Engineer: The target is a KANL3/Tex30 alpha/beta hydrolase-like domain-containing protein, with this sequence: MRGQIILSHGADTGPDATKVSLLAEHAETLGWRAIRPDYRREDALGLAAAVPGRLEKLCATIDACAEPPVLAGSSLGAFVSALASCRRKVAGLFLLATPTAIPGYAQPLDLATDVPSLFIHGWRDAICPLEALLGFAGNRRLPLLILDDDHRLGASLPTLAAQLQLFLDTRA

The starting design is an 83-residue minibinder: MIEKVKVEEEEKGDYIVKKYFLYKDGKEPVYTLYVSKSKKDPNDNYIKLSDLDSGKPPFKLEFPGKITDEKIKKLIELIKKLK

Structure prediction before any mutation:
């Protein structure tokens, strides 16, 4: 067992969503234990209202890991994973289609310094426009990969898997 | 801020290569955007952004398929907004 990875699904979906389930299965083939928390109860409260409960659940999941896990997330899951890194020691952040703010939630995107990270974003993302993420990640020279895809990154699944393998192989 | 963009274009066999040199206030570019497009295969394309000051580009690109002039223009406008 090389380590643990927690994969947080986006809003309006669940732990069996295509991206998180494919990446969880891929991580398992690479010798990582994959954990997929179910945030559907928290999400039922609404987008901004889900964040505190999601964060509490993710932090509890991190606390149950014997060693600091890698956090992966999509959209709202990426946002909450980044915030969790400010409250718990983690081994890395693999963040897909990340919003820099959640409407109605006061805390903007933030993440721990000196934690290995990779942001992956779609050029045509109409939900989370690329310009906002460039202002956050690009100006900080945090690793950012831009793909020719939309918010779902559905045409890029093989690329996401390859990038996850590279990321896990180079864990800090 | 980026004040000037210089474009050099060269045909290399089956490829059209465009190099974009982006200047702040000096005589040397601070970014280069390298674009290579195959004339025969719309999926045989290459694009790379280099940050000549820091060595760490603000982003990397993986654009399978067409790289249009509109995409390049928008990328340059995004780069102009970086600090």
């Amino acid at each position: 067992m090389r380590g643990q990875i927690i994969l947080s699904h986006g809003a309006d979906t669940g732990p069996d969503a295509t991206k998180v389930s494919l990446l969880a299965e891929h991580a398992e083939t690479l010798g990582w234990r994959a954990i997929r928390p179910d945030y559907r109860r928290e999400d039922a409260l609404g987008l901004a209202a889900a964040v505190p409960g999601r964060l509490e659940k993710l932090c509890a999941t991190i606390d149950a890991c014997a060693e600091p896990p890698v956090l992966a997330g999509s959209s709202l899951g990426a946002f909450v994973s980044a915030l969790a890194s400010c409250r718990r020691k983690v081994a890395g952040l693999f963040l897909l289609a990340t919003p820099t703010a959640i409407p109605g939630y006061a805390q903007p995107l933030d993440l721990a310094t000196d934690v290995p990270s990779l942001f992956i974003h779609g050029w045509r993302d109409a939900i989370c426009p690329l310009e906002a993420l460039l202002g956050f990640a690009g100006n900080r020279r945090l690793p950012l990969l831009i793909l020719d895809d939309d918010h779902r990154l559905g045409a890029s699944l093989p690329t996401l898997a390859a990038q996850l393998q590279l990321f896990l192989d180079t864990r800090a | 801020m980026i004040e000037k963009v210089k474009v050099e274009e060269e045909e290399k066999g089956d490829y059209i290569v465009k190099k974009y040199f982006l200047y702040k206030d000096g005589k040397e570019p601070v970014y280069t955007l390298y674009v290579s497009k195959s004339k025969k295969d719309p999926n045989d394309n290459y694009i790379k952004l280099s940050d000549l000051d820091s060595g760490k580009p603000p982003f990397k690109l993986e654009f399978p398929g067409k790289i249009t002039d509109e995409k390049i223009k928008k990328l340059i406008e995004l780069i102009k907004k970086l600090k």

How does it sit?

Analyst: Its fifth strand pairs with a target strand, Lys60 and Glu62 making backbone hydrogen bonds to Leu144 and Ile146. Residues numbered above 83 are always the target's here, and the rest are the binder's. Phe59, Leu61 and Phe63 cover the target strand, while the binder's helix lies against Trp123, Glu131 and Leu134. Asp51 forms a salt bridge with Arg141. All structures and outcomes here are computed predictions, with no experiment to confirm them.

Engineer: What does L61I/E62R/L75E/K83Y do?

Analyst: It ranks far worse, and no reliable pose emerges. In the starting design, our template, Leu61 and Glu62 meet Ile146, Leu75 touches Trp123, and Lys83's backbone bonds to Asn139. A charged glutamate may suit the tryptophan contact poorly, but the four edits cannot be separated.

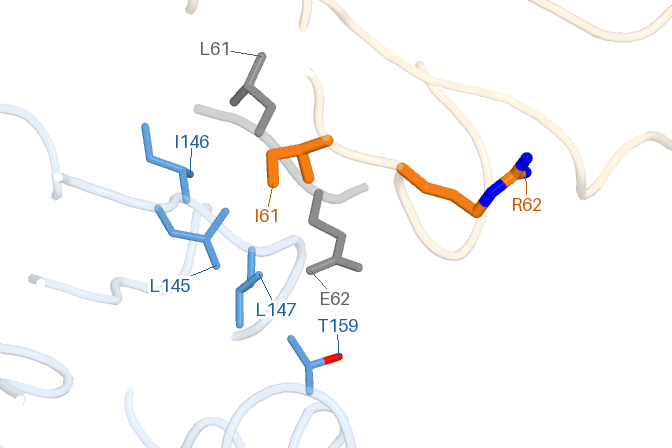
E62R and L61I near target Leu145, Ile146 and Leu147, with old side chains gray, new ones orange and target residues blue. The close-ups each come from a single predicted structure, whose polar contacts are dashed; the text counts only contacts that most of the models share.

Engineer: And Y31F/S54T/K56G/K74R?

Analyst: This heavily underperforms in silico, again with no dependable pose. Tyr31 and Lys56 both hydrogen-bond to Arg141 in the template, so removing the hydroxyl and loosening the loop with glycine may undermine that region. Lys74 pairs with Glu131, which arginine could also do, and Ser54 has no steady contact.

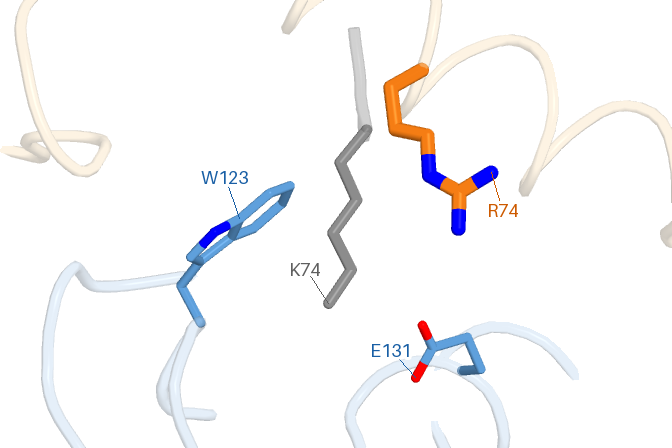
K74R beside target Trp123 and Glu131.

Engineer: How does P64K/K71M fare?

Analyst: It comes out ahead in the prediction and becomes the template. Lys71 gives up its salt bridge to Asp148, and Met71 only grazes that residue and Trp123. Lys64 brushes Asp148 and Thr159, where proline had no steady contact. These light contacts explain little, though replacing proline frees a backbone NH, which may help strand pairing.

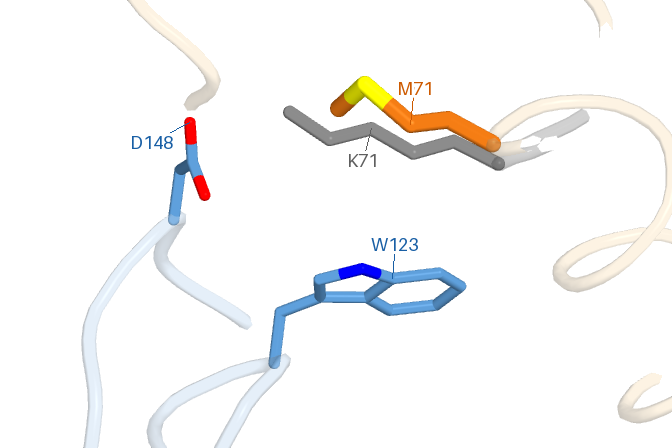
K71M with target Trp123 and Asp148.

Engineer: What about F59M/K81L?

Analyst: Computed binding goes down sharply. Phe59 rests against Leu134, Leu144 and Ile146, whereas Met59 lies by Gly138 and Arg141 in a shifted pose. Leu81 loses Lys81's salt bridge to Glu131. Either the lost hydrophobic cover or the lost charge pair could matter.

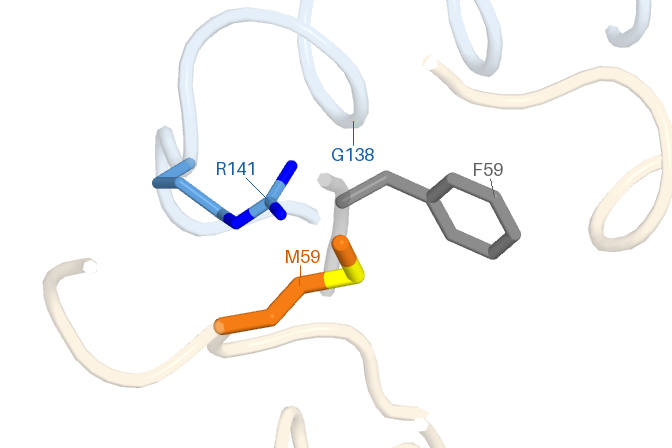
F59M near target Gly138 and Arg141.

Engineer: What happens with L61R/L78V?

Analyst: The design falls far behind, and the prediction cannot place it with confidence. Leu61 normally touches Ile146, and Leu78 reaches Trp123, Glu131 and Leu134. Putting a charge on a hydrophobic strand face while shortening the helix side chain plausibly spoils that packing.

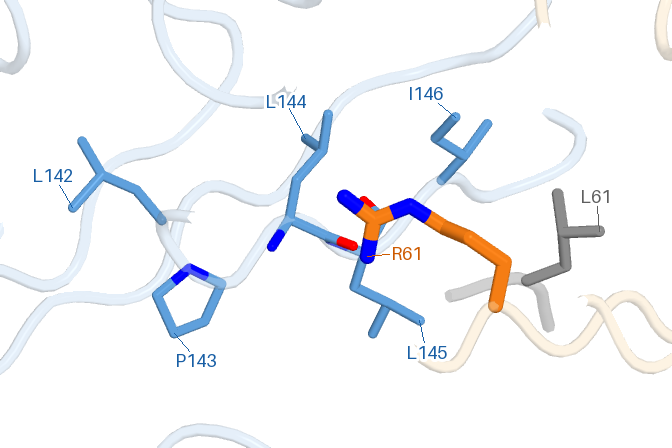
L61R beside the target stretch from Leu142 to Ile146.

Engineer: And F59Y/K81A?

Analyst: It ranks much worse. Tyr59 contacts Ala137 and Gly138 instead of phenylalanine's three hydrophobic partners, perhaps because its hydroxyl fits poorly among them. Ala81 loses the Glu131 salt bridge, although Lys74 gains one. Both rounds that change Phe59 also remove Lys81, so the cause stays open.

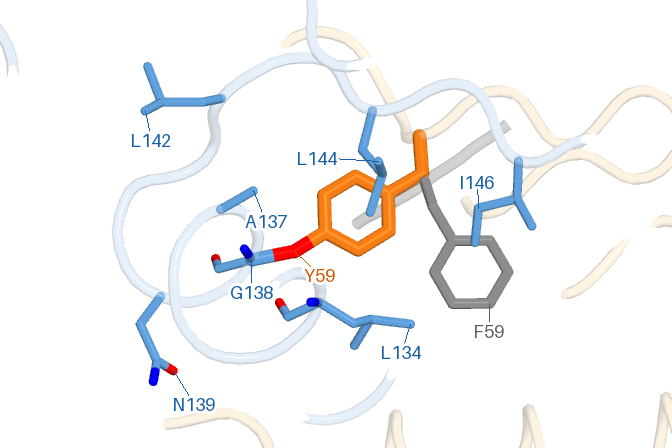
F59Y among target residues including Leu134, Ala137, Gly138 and Leu144.

Engineer: How about P58R/L75I?

Analyst: It underperforms in silico. Pro58 sits against Gly138 and Arg141, while Arg58 keeps only the Arg141 contact and brings two positive charges together, a possible cost. Ile75 touches Trp123 just as leucine does.

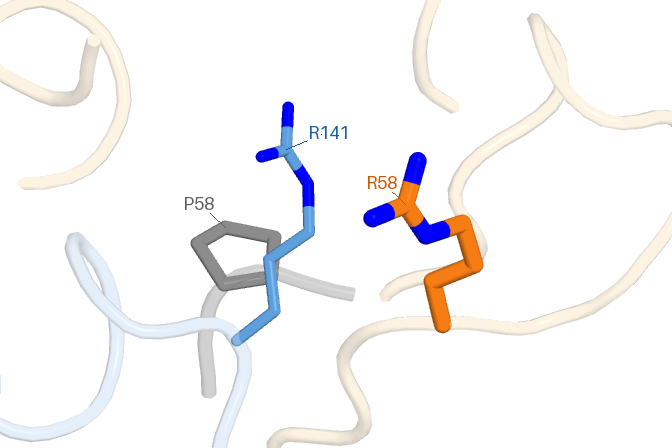
P58R next to target Arg141.

Engineer: What does F63M/K83N give?

Analyst: Computed binding goes up a great deal, making this the new template. Met63 keeps Trp123 and Ile146 but drops phenylalanine's contacts with Leu147 and Asp148. Asn83 only skims Asn139, to which Lys83's backbone was bonded. The pose shifts, and Phe59 trades Leu134 and Ile146 for Ala137 and Gly138. Flexible methionine may let the binder settle better, but neither edit is tested alone.

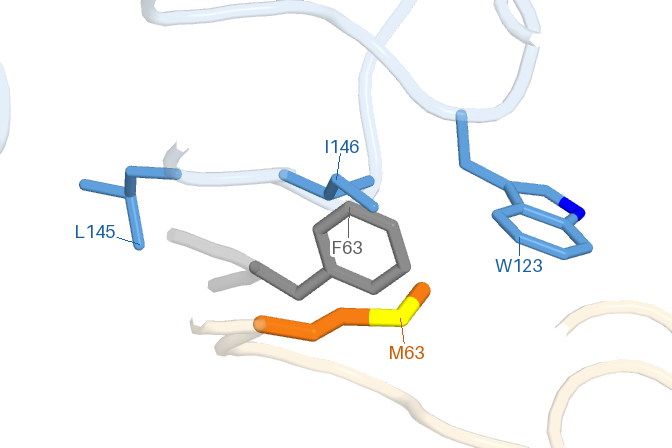
F63M with target Trp123, Leu145 and Ile146.

Engineer: And D51Y/E62V?

Analyst: That comes out far behind in the prediction. Tyr51 leans on Gly138 and Arg141 but cannot replace aspartate's salt bridge, though Asp53 picks one up. Val62 touches Ile146 without Glu62's backbone bonds to Leu144 and Ile146. Valine usually suits strands, so the lost pairing may reflect a wider disturbance.

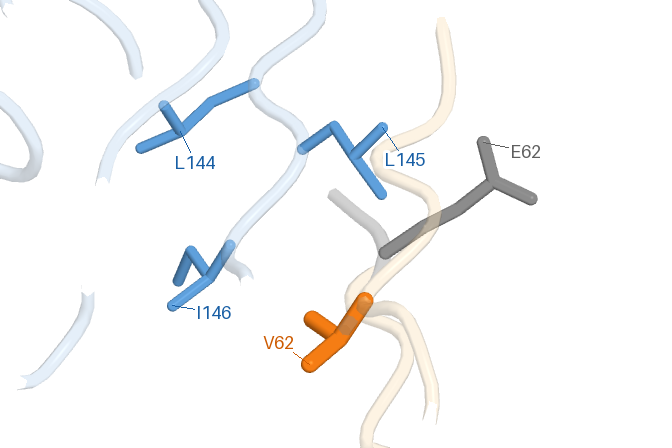
E62V along target Leu144, Leu145 and Ile146.

Engineer: What comes of L61I/N83K?

Analyst: It ranks far worse. Ile61 keeps leucine's partners, Leu144 and Ile146, and Lys83 regains the backbone bond to Asn139. However, Phe59 loses Ala137 and Leu142, and Lys60 loses Pro143. Isoleucine's branching near the backbone may unsettle its neighbours, or the return to lysine may undo part of the earlier gain.

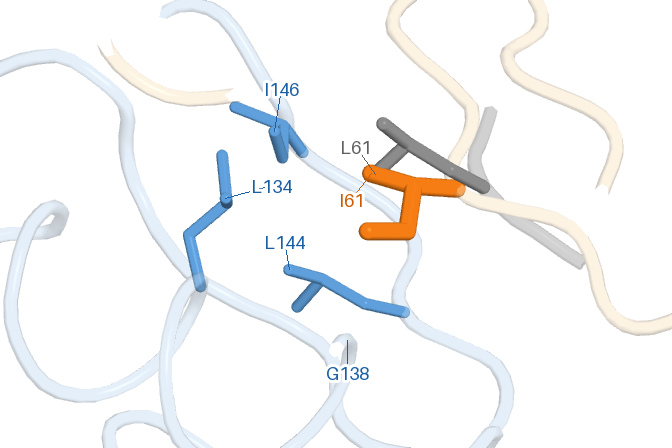
L61I among target Leu134, Gly138, Leu144 and Ile146.

Engineer: How does K37L/N43K/N45S/K56R do?

Analyst: It outperforms the template in silico and replaces it. Positions 37, 43 and 45 have no steady target contact before or after. Arg56, like the lysine, lies against Arg141, now with the like charges close. Arginines can stack their flat ends, but the contacts do not clearly explain this gain.

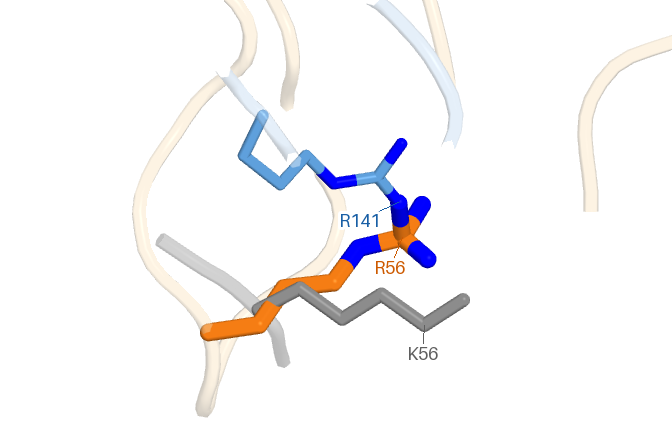
K56R beside target Arg141.

Engineer: And R56Y/L61I/K74R/L78A?

Analyst: Computed binding drops steeply. Tyr56 leaves Arg141, Ile61 swaps Ile146 for Leu134, and the small Ala78 keeps Leu134 but loses Glu131. Arg74 adds a bond to Trp123's backbone and a salt bridge to Glu131. These apparently cannot offset the losses, which include Phe59's contacts with Ala137, Leu142 and Leu144.

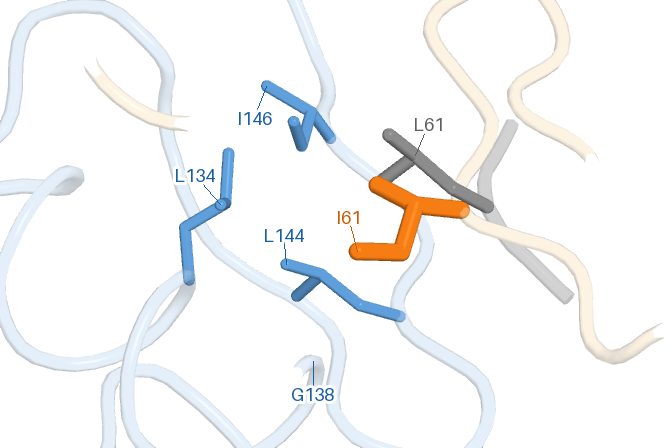
L61I with target Leu134, Gly138, Leu144 and Ile146.

Engineer: What about K66T/N83D?

Analyst: It ranks about level, so the template stays. Thr66 grazes Asp148 as lysine does. Asp83 has the same backbone bond to Asn139 that Asn83 makes in this template, plus some packing. A backbone bond needs no particular side chain, which may explain the tolerance.

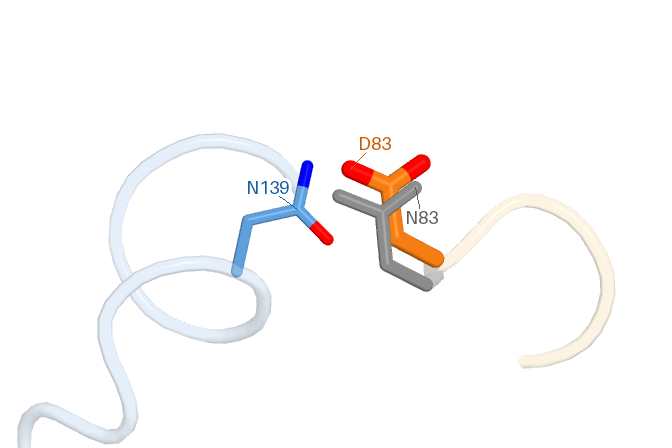
N83D next to target Asn139.

Engineer: And R56E/L82F?

Analyst: This one comes out behind in the prediction. Glutamate might be expected to attract Arg141, yet Glu56 hardly reaches it and forms no salt bridge. Phe82 covers Leu134 and Gly138 as leucine does, while Phe59 exchanges Leu144 for Leu134. Reach may matter more than charge at position 56, or the larger ring at 82 may crowd the site.

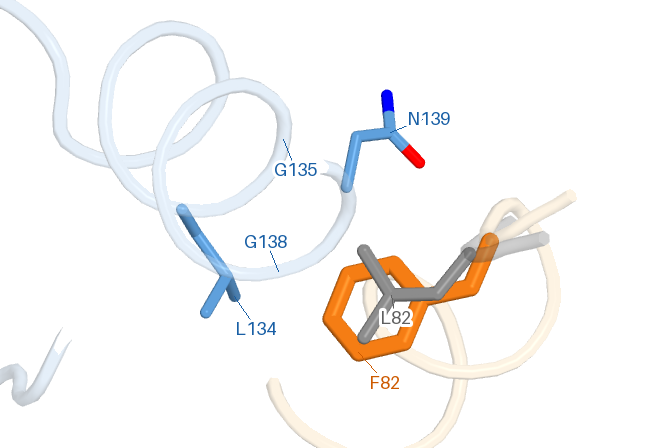
L82F near target Leu134, Gly135, Gly138 and Asn139.

Engineer: What does L61G/E62D do?

Analyst: It underperforms badly in silico, leaving no trustworthy pose. Glycine removes the side chain that covers Leu144 and Ile146, and aspartate replaces the glutamate whose backbone bonds to both. Glycine and aspartate are poor strand formers, so the paired edge may be destabilised.

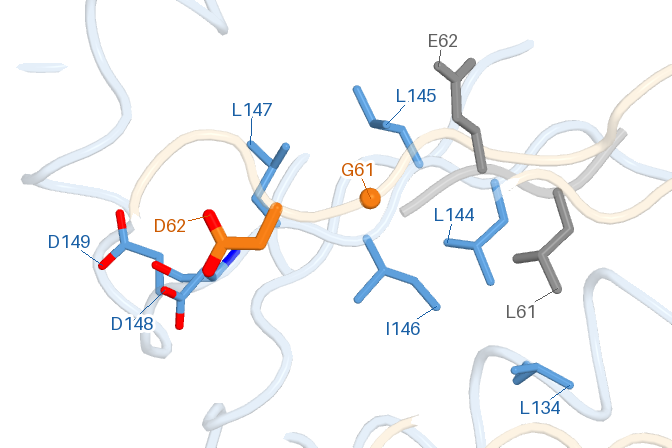
L61G and E62D along the target stretch from Leu144 to Asp149.

Engineer: And R56H/P58G?

Analyst: It ranks much worse. Arg56 lies against Arg141 and Pro58 grazes it, but neither replacement holds a steady target contact. Phe59 also loses Ala137 and Leu144, and Lys60 loses Pro143. A more flexible loop may position the strand less well.

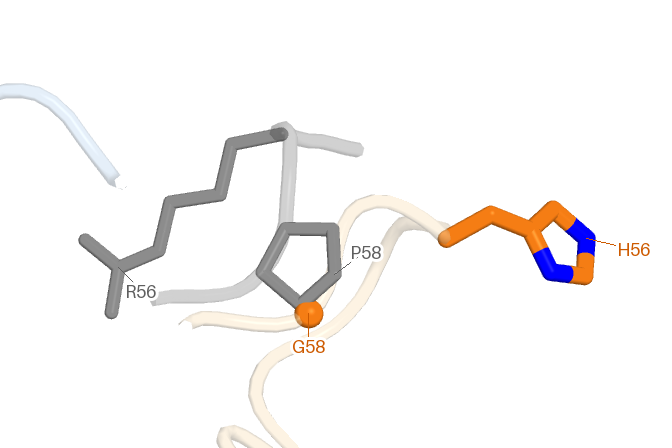
R56H and P58G, with no target residue close enough to be drawn.

Engineer: Which design is best overall?

Analyst: The template carrying K37L/N43K/N45S/K56R/F63M/P64K/K71M/K83N ranks far better than the start, with a confidently predicted interface. Its sequence is: MIEKVKVEEEEKGDYIVKKYFLYKDGKEPVYTLYVSLSKKDPKDSYIKLSDLDSGRPPFKLEMKGKITDEMIKKLIELIKKLN

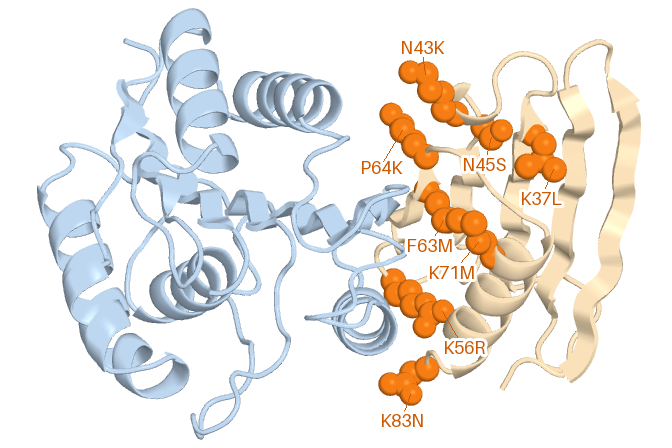
The whole final complex, with the target pale blue, the binder pale orange and side chains that differ from the start as orange spheres.

Engineer: What does this target want from a binder?

Analyst: The predictions favor an extended strand pairing, with the backbones of Lys60, Glu62 and Lys64 bonding to Leu144, Ile146 and Asp148. Beside it, they favor hydrophobic side chains: Phe59 across Ala137, Gly138, Leu142 and Leu144, Leu61 on Leu144 and Ile146, and flexible Met63 between Ile146 and Trp123. Met71 and Lys74 also meet Trp123, while Leu78 and Leu82 cover Leu134. At Arg141, they favor an acidic partner at 51 and a long side chain at 56, with proline kept at 58. Asparagine or aspartate appears acceptable at 83.

They disfavor designs that replace Leu61, even with isoleucine, alter Phe59 or Glu62, shrink Leu78, or put glycine into the loop at 56 or 58. Every round combines edits, so these preferences for individual positions remain inferences.